The target was an HTH arsR-type domain-containing protein, with this sequence: MQDAADDASELLKALANRHRLLILCQLIDGERSVGQLAEFLGIRDSTVSQHLALLRRDRIIAGRRDGQTIWYRIESEPARNVIAALYGSFCAV

The starting binder was this nanobody: EVQLVESGGGLVQPGGSLRLSCAASGFLFISYGMSWVRQAPGKGLEWIGRIAVSGSTDYNPSLKSLVTISRDNSKNTLYLQMNSLRAEDTATYYCARTSPSVPASRYSSVDALDYWGQGTTVTVSS

Every structure and binding effect that follows was predicted by computation, and none was measured.

## Variant 1: S31N and P100G

Given S31N in CDR1 and P100G in CDR3 (numbered sequentially along the chain), the model expected diminished binding. In the starting nanobody, Ser31 lay against target Arg80, hydrogen-bonded to it through the backbone, and also bonded to target Asn81. Binder Pro100 rested on the same arginine. The variant could not be placed reliably on the target. A larger side chain at 31 or a floppier loop at 100 may have been responsible. The starting design remained the current lead.

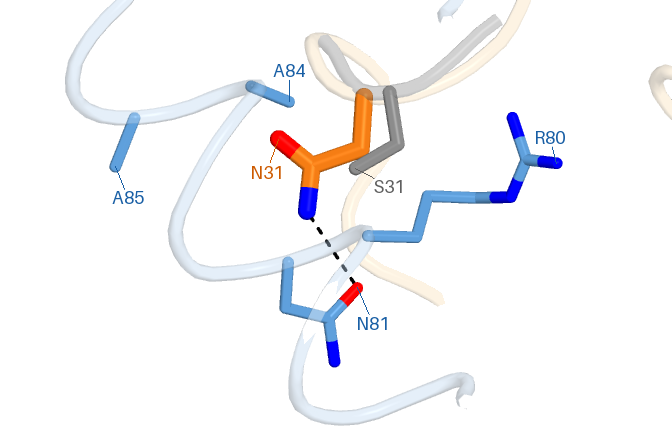
S31N beside target Arg80, Asn81, Ala84 and Ala85, with the old side chain in gray, the new one in orange and target residues in blue. Each close-up shows one of several predicted models, with close polar atoms joined by dashes; the text counts only contacts that most of the models share.

## Variant 2: P103R

Predicted engagement of the target by the P103R variant persisted essentially unchanged. Pro103 in CDR3 had leaned against target Trp71, and arginine kept that contact. It also formed a salt bridge with target Asp66, but brought its positive charge close to target Arg64. Attraction and repulsion may have roughly cancelled, and the change was not kept.

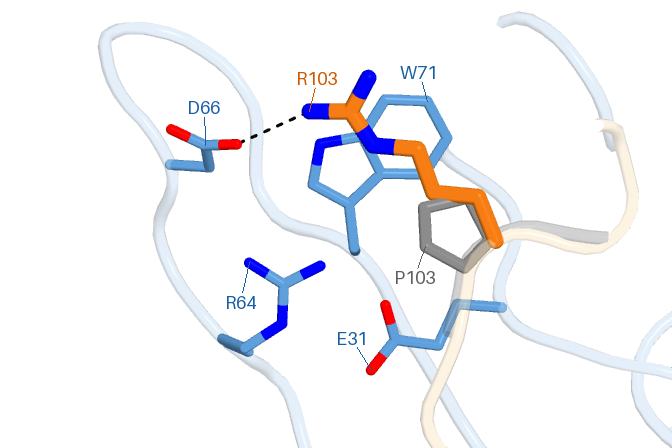
P103R among target Glu31, Arg64, Asp66 and Trp71.

## Variant 3: V102Y

For V102Y, the computed verdict was an improved binder. Valine and tyrosine at this CDR3 position made the same backbone-to-backbone hydrogen bond with target Glu31. The difference appeared nearby, where binder Ala104 now met target Arg32, so tyrosine may have helped by adjusting how the loop sat. This variant became the current lead.

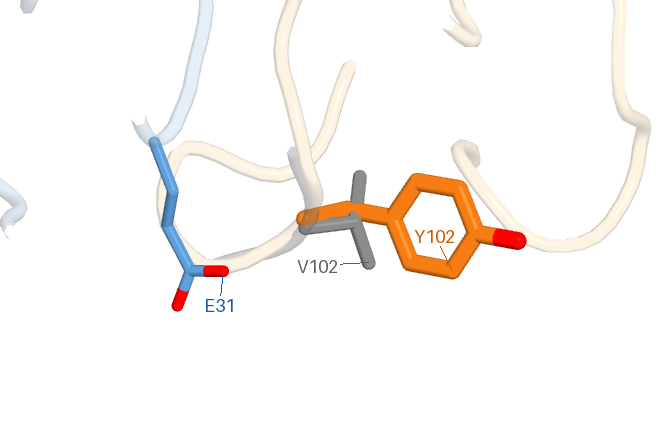
V102Y next to target Glu31.

## Variant 4: Y32K and A52Y

The predicted outcome of Y32K with A52Y was a large loss of binding. Tyr32 in CDR1 had hydrogen-bonded to target Glu77 and lain against target Arg80, while Ala52 in CDR2 only grazed target Asp29. No trustworthy arrangement emerged for the variant. Lysine may have been repelled by the arginine, or tyrosine may have been too large for the alanine's space. Neither change was carried forward.

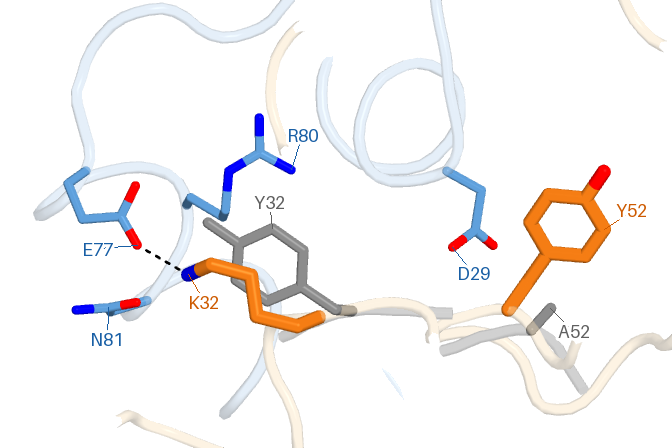
Y32K and A52Y with target Asp29, Glu77, Arg80 and Asn81.

## Variant 5: S31E

The S31E variant was expected to bind far less avidly than the current lead. Binder Ser31 had engaged target Arg80 and Asn81, and replacing it alone was enough to leave the complex uncertain. Glutamate might seem a natural partner for an arginine, but its length, or its charge near target Glu77, plausibly outweighed any attraction. Serine stayed.

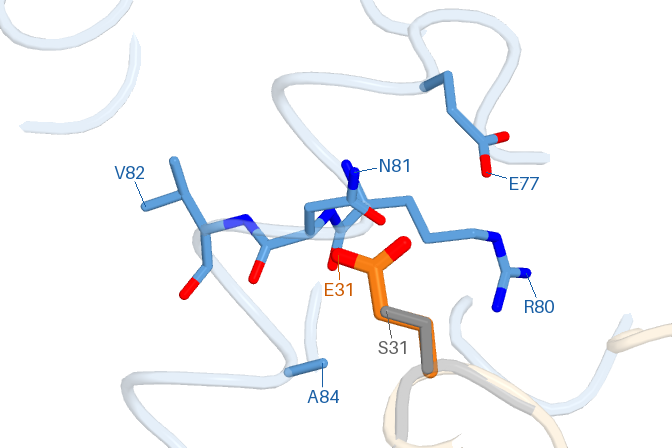
S31E, laid onto the earlier design's pose, with target Glu77, Arg80, Asn81, Val82 and Ala84.

## Variant 6: Y32F and S54R

With Y32F and S54R, the model expected sharply diminished binding. Phenylalanine kept the ring of binder Tyr32 but lacked the hydroxyl suited to bonding with target Glu77. In CDR2, a long, charged arginine replaced the small Ser54 that had nestled against target Tyr87. The variant had no dependable bound structure, so the two effects could not be separated, and both changes were dropped.

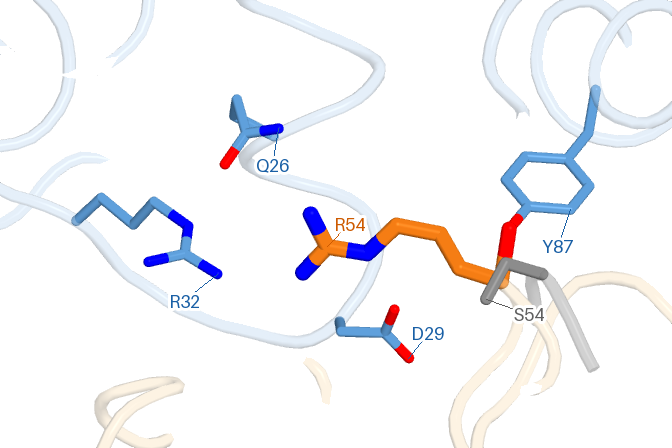
S54R near target Gln26, Asp29, Arg32 and Tyr87.

## Variant 7: I30T and Y102K

Modelled engagement by the variant carrying I30T and Y102K waned steeply. In the current lead, Ile30 of CDR1 only brushed target Ala84, and Tyr102 of CDR3 paired its backbone with target Glu31. Both replacements gave up nonpolar surface, but the model found no convincing placement that could show which mattered. The current lead stood.

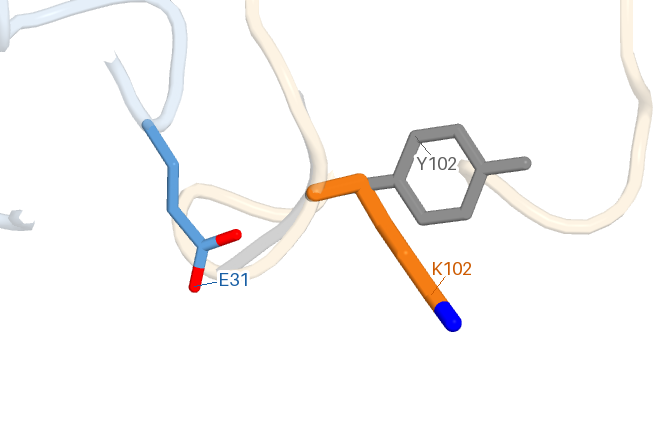
Y102K beside target Glu31.

## Variant 8: S101I

The computed outcome of S101I was a loss of binding. Ser101 in CDR3 had only skimmed target Glu31 and Arg73. Isoleucine did much the same while also grazing target Arg64, and binder Ile30 settled against target Ala84. These contacts did not explain the loss, although a branched, greasy side chain may have been ill suited to such charged surroundings. Serine was retained.

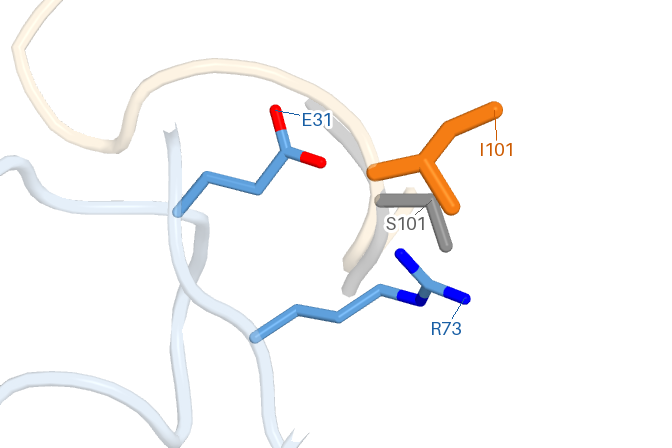
S101I with target Glu31 and Arg73.

## Variant 9: I30R and S105E

The variant with I30R and S105E was predicted to bind more avidly than the current lead. Ser105 in CDR3 had scarcely reached target Gln36, whereas glutamate formed a salt bridge with target Arg32. Binder Arg30 stayed peripheral, like the isoleucine before it, lightly touching target Asn81, Ala84 and Ala85. The new charge pair offered a plausible explanation, but neither change was tested alone. Both entered the current lead.

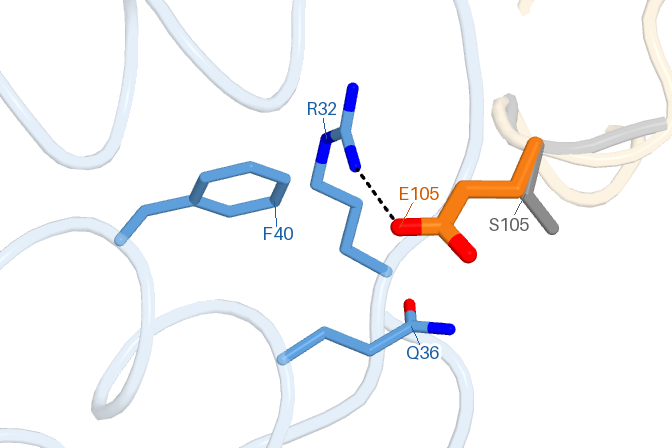
S105E with target Arg32, Gln36 and Phe40.

## Variant 10: L28T and Y32W

Given L28T and Y32W, both in CDR1, the model expected improved binding. Threonine preserved leucine's contact with target Asn81, offering that polar residue a smaller, more polar neighbor. Tryptophan gave up tyrosine's hydrogen bond to target Glu77 but stayed against target Arg80, and its broad, electron-rich ring is generally a good partner for arginine. Either change could have supplied the gain, and the pair was carried forward in the new current lead.

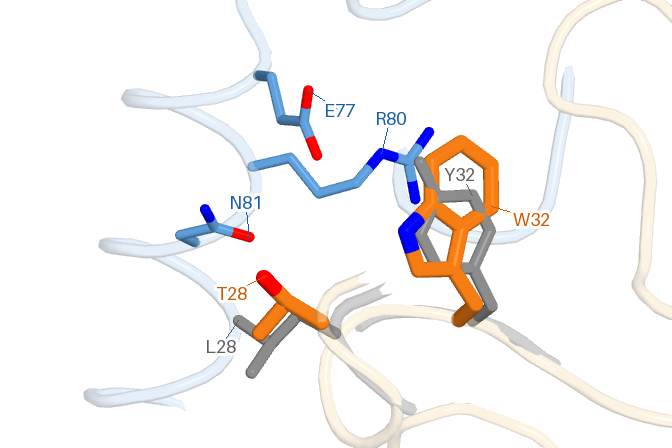
Y32W and L28T with target Glu77, Arg80 and Asn81.

## Variant 11: S31A

Predicted engagement by the S31A variant held about steady. Like serine, alanine sat against target Arg80 and bonded to it through the backbone. The hydrogen bond to target Asn81 disappeared, as did the contact between binder Val53 and target Ala84. This suggested that smallness mattered more at binder position 31 than the hydroxyl did. With nothing gained, the current lead kept serine.

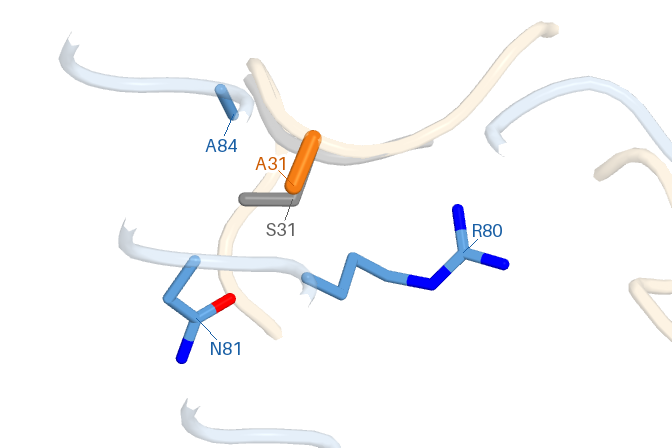
S31A beside target Arg80, Asn81 and Ala84.

## Variant 12: S31Y and S54K

For S31Y with S54K, the computed verdict was a severely impaired binder. These binder serines had fitted against the target, Ser31 at Arg80 and Asn81, and Ser54 at Tyr87. With both enlarged, the model could not settle on a bound arrangement. Crowding would agree with the earlier results at both positions, though the share of each remained unknown. Both changes were discarded.

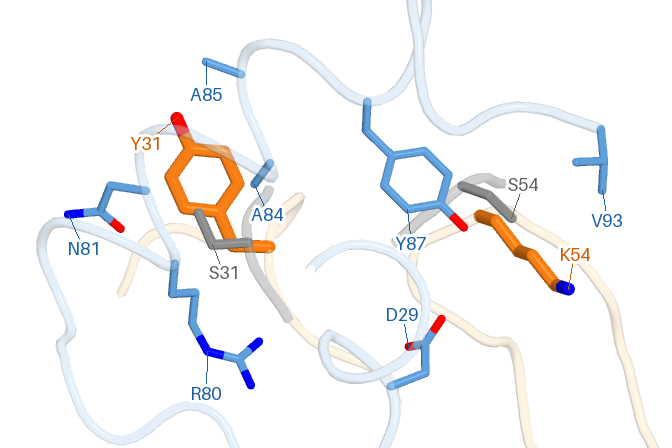
S31Y and S54K with target residues including Asp29, Arg80, Asn81 and Tyr87.

## Variant 13: P103Y

The predicted outcome of P103Y was a large loss of binding. Tyrosine gave up proline's contact with target Trp71 and made only glancing contact with target Glu31 and Arg64. The disturbance also spread. Binder Ala104 lost its backbone bond to target Glu31 and its contact with target Arg32, while binder Val53 came away from target Tyr87. The bulky ring seemed to have unseated the loop, and proline stayed.

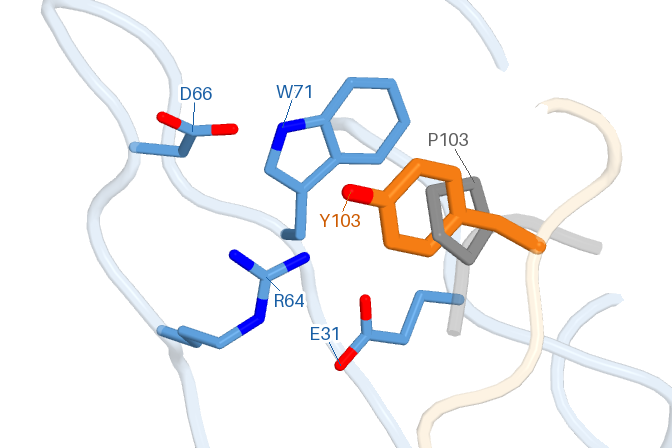
P103Y among target Glu31, Arg64, Asp66 and Trp71.

## Variant 14: Y102L

The Y102L variant was expected to bind far less avidly than the current lead. Leucine maintained the backbone hydrogen bond with target Glu31, although binder Val53 again parted from target Tyr87. The local contacts did not account for so large a drop. Since valine had also fared worse than tyrosine, the ring or its hydroxyl may have supported the loop in a way that aliphatic side chains could not. Tyrosine was kept.

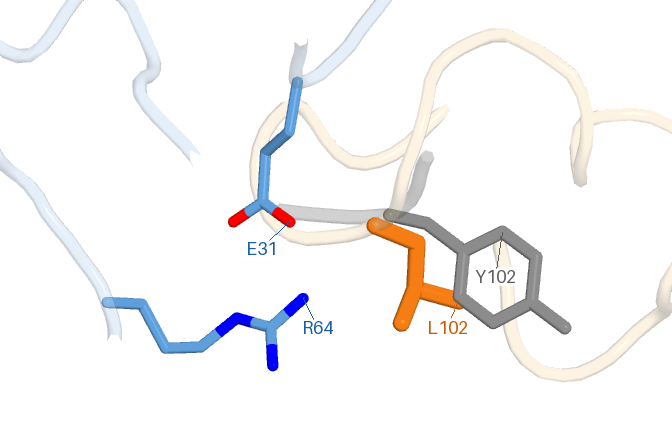
Y102L with target Glu31 and Arg64.

## Variant 15: P103L

Given P103L, the model expected greatly diminished binding. Leucine still lay against target Trp71 and added contact with target Glu31. However, binder Ala104 lost both its contact with target Gly30 and its backbone bond to Glu31, and binder Val53 left target Tyr87. Extra local packing apparently could not repay the disruption around it, so the change was set aside.

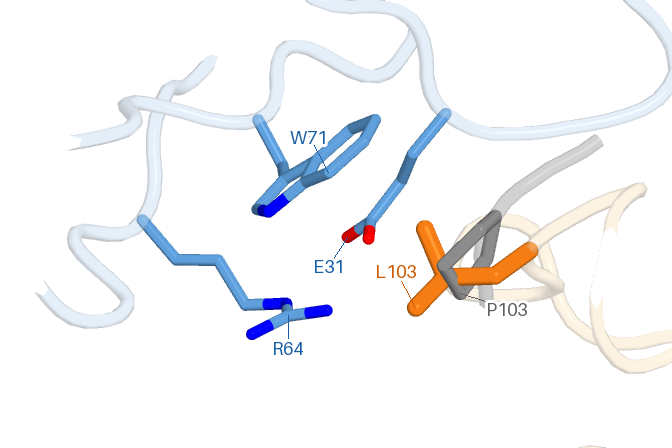
P103L with target Glu31, Arg64 and Trp71.

## Variant 16: A104K

Modelled engagement by the A104K variant waned sharply. Ala104 in CDR3 had tucked against target Gly30 and Arg32 while pairing its backbone with target Glu31. Lysine lost all of this and placed a positive charge near Arg32, whose salt bridge with binder Glu105 also vanished. Both size and charge probably worked against it, and alanine remained.

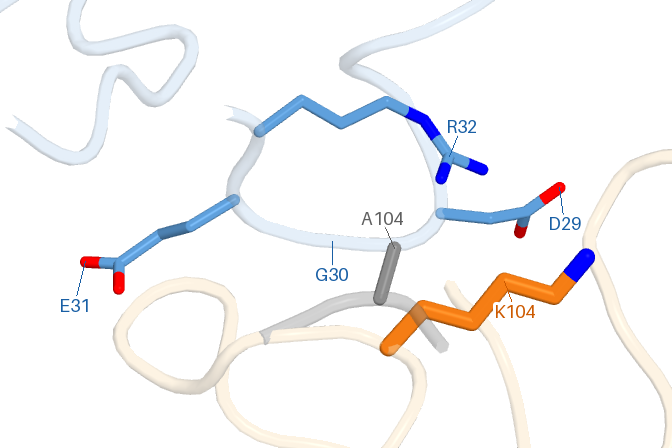
A104K beside target Asp29, Gly30, Glu31 and Arg32.

## Variant 17: S101A

For S101A, the predicted verdict was a badly impaired binder. In the current lead, Ser101 only skirted target Glu31, Arg64 and Arg73, and alanine still brushed Glu31 and Arg73, so the contacts offered little explanation. Isoleucine and alanine both lacked serine's hydroxyl, which may have helped to shape CDR3 or suited the polar surface nearby. The change was not adopted.

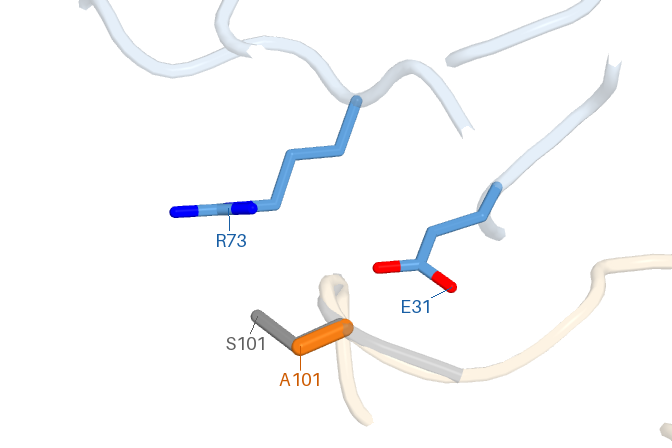
S101A near target Glu31 and Arg73.

## Variant 18: P103V

The computed outcome of P103V was a large loss of binding. Valine preserved the contact with target Trp71, but binder Glu105 exchanged its salt bridge to target Arg32 for a hydrogen bond to target Gln36. Binder Ala104 also separated from Arg32, and binder Val53 from target Tyr87. Proline's constrained backbone may have kept these contacts aligned. Arginine had been tolerated here, but in an earlier design and with a salt bridge of its own that perhaps compensated. Proline was retained.

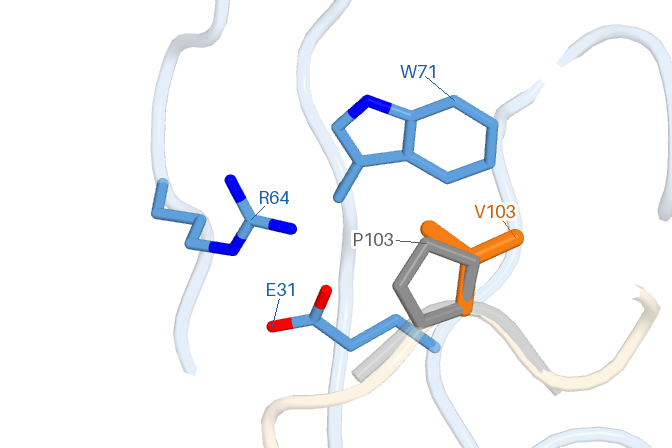
P103V beside target Glu31, Arg64 and Trp71.

## The final design and what the target favored

The best design overall was variant 10, with this sequence: EVQLVESGGGLVQPGGSLRLSCAASGFTFRSWGMSWVRQAPGKGLEWIGRIAVSGSTDYNPSLKSLVTISRDNSKNTLYLQMNSLRAEDTATYYCARTSPSYPAERYSSVDALDYWGQGTTVTVSS

It carried L28T, I30R, Y32W, V102Y and S105E. It was predicted to bind far better than the starting nanobody, and its interface was modelled with confidence.

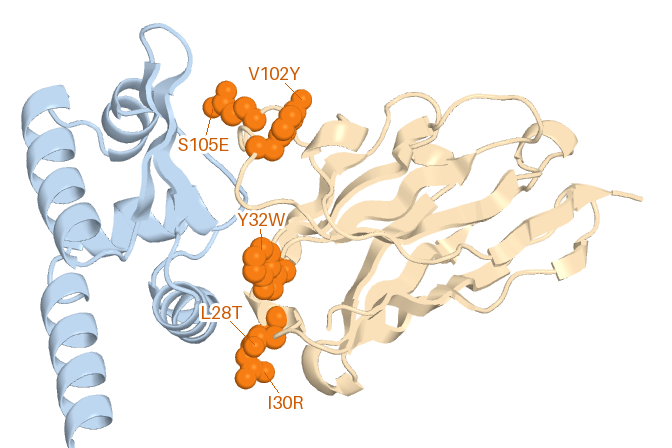
The whole final complex, with the target in pale blue, the binder in pale orange and side chains that differ from the start as orange spheres.

So what did this target want? Along its helical surface at Arg80 and Asn81, the predictions favored a small residue at binder position 31, either serine or alanine, and an aromatic ring at 32, with Trp32 and Thr28 the best pairing tried. In CDR2, Val53 supplied nonpolar contact with target Ile28, Ala84 and Tyr87 and a backbone bond to target Asp29, while the small Ser54 rested on Tyr87. Long, positive side chains at 54 appeared only in disfavored variants, though always alongside another change.

In CDR3, the predictions favored serine at 101, tyrosine at 102, proline at 103 against target Trp71, and a compact alanine at 104. That arrangement let the backbones of binder residues 102 and 104 pair with target Glu31. Glutamate at 105, introduced together with binder Arg30, complemented the charge of target Arg32.

The predictions argued against larger side chains at binder position 31, losing the hydroxyl at 101, aliphatic residues at 102, hydrophobic replacements for Pro103, and a long, positive side chain at 104. Several of those changes preserved their own local contacts while others slipped, so each was best judged across the whole interface.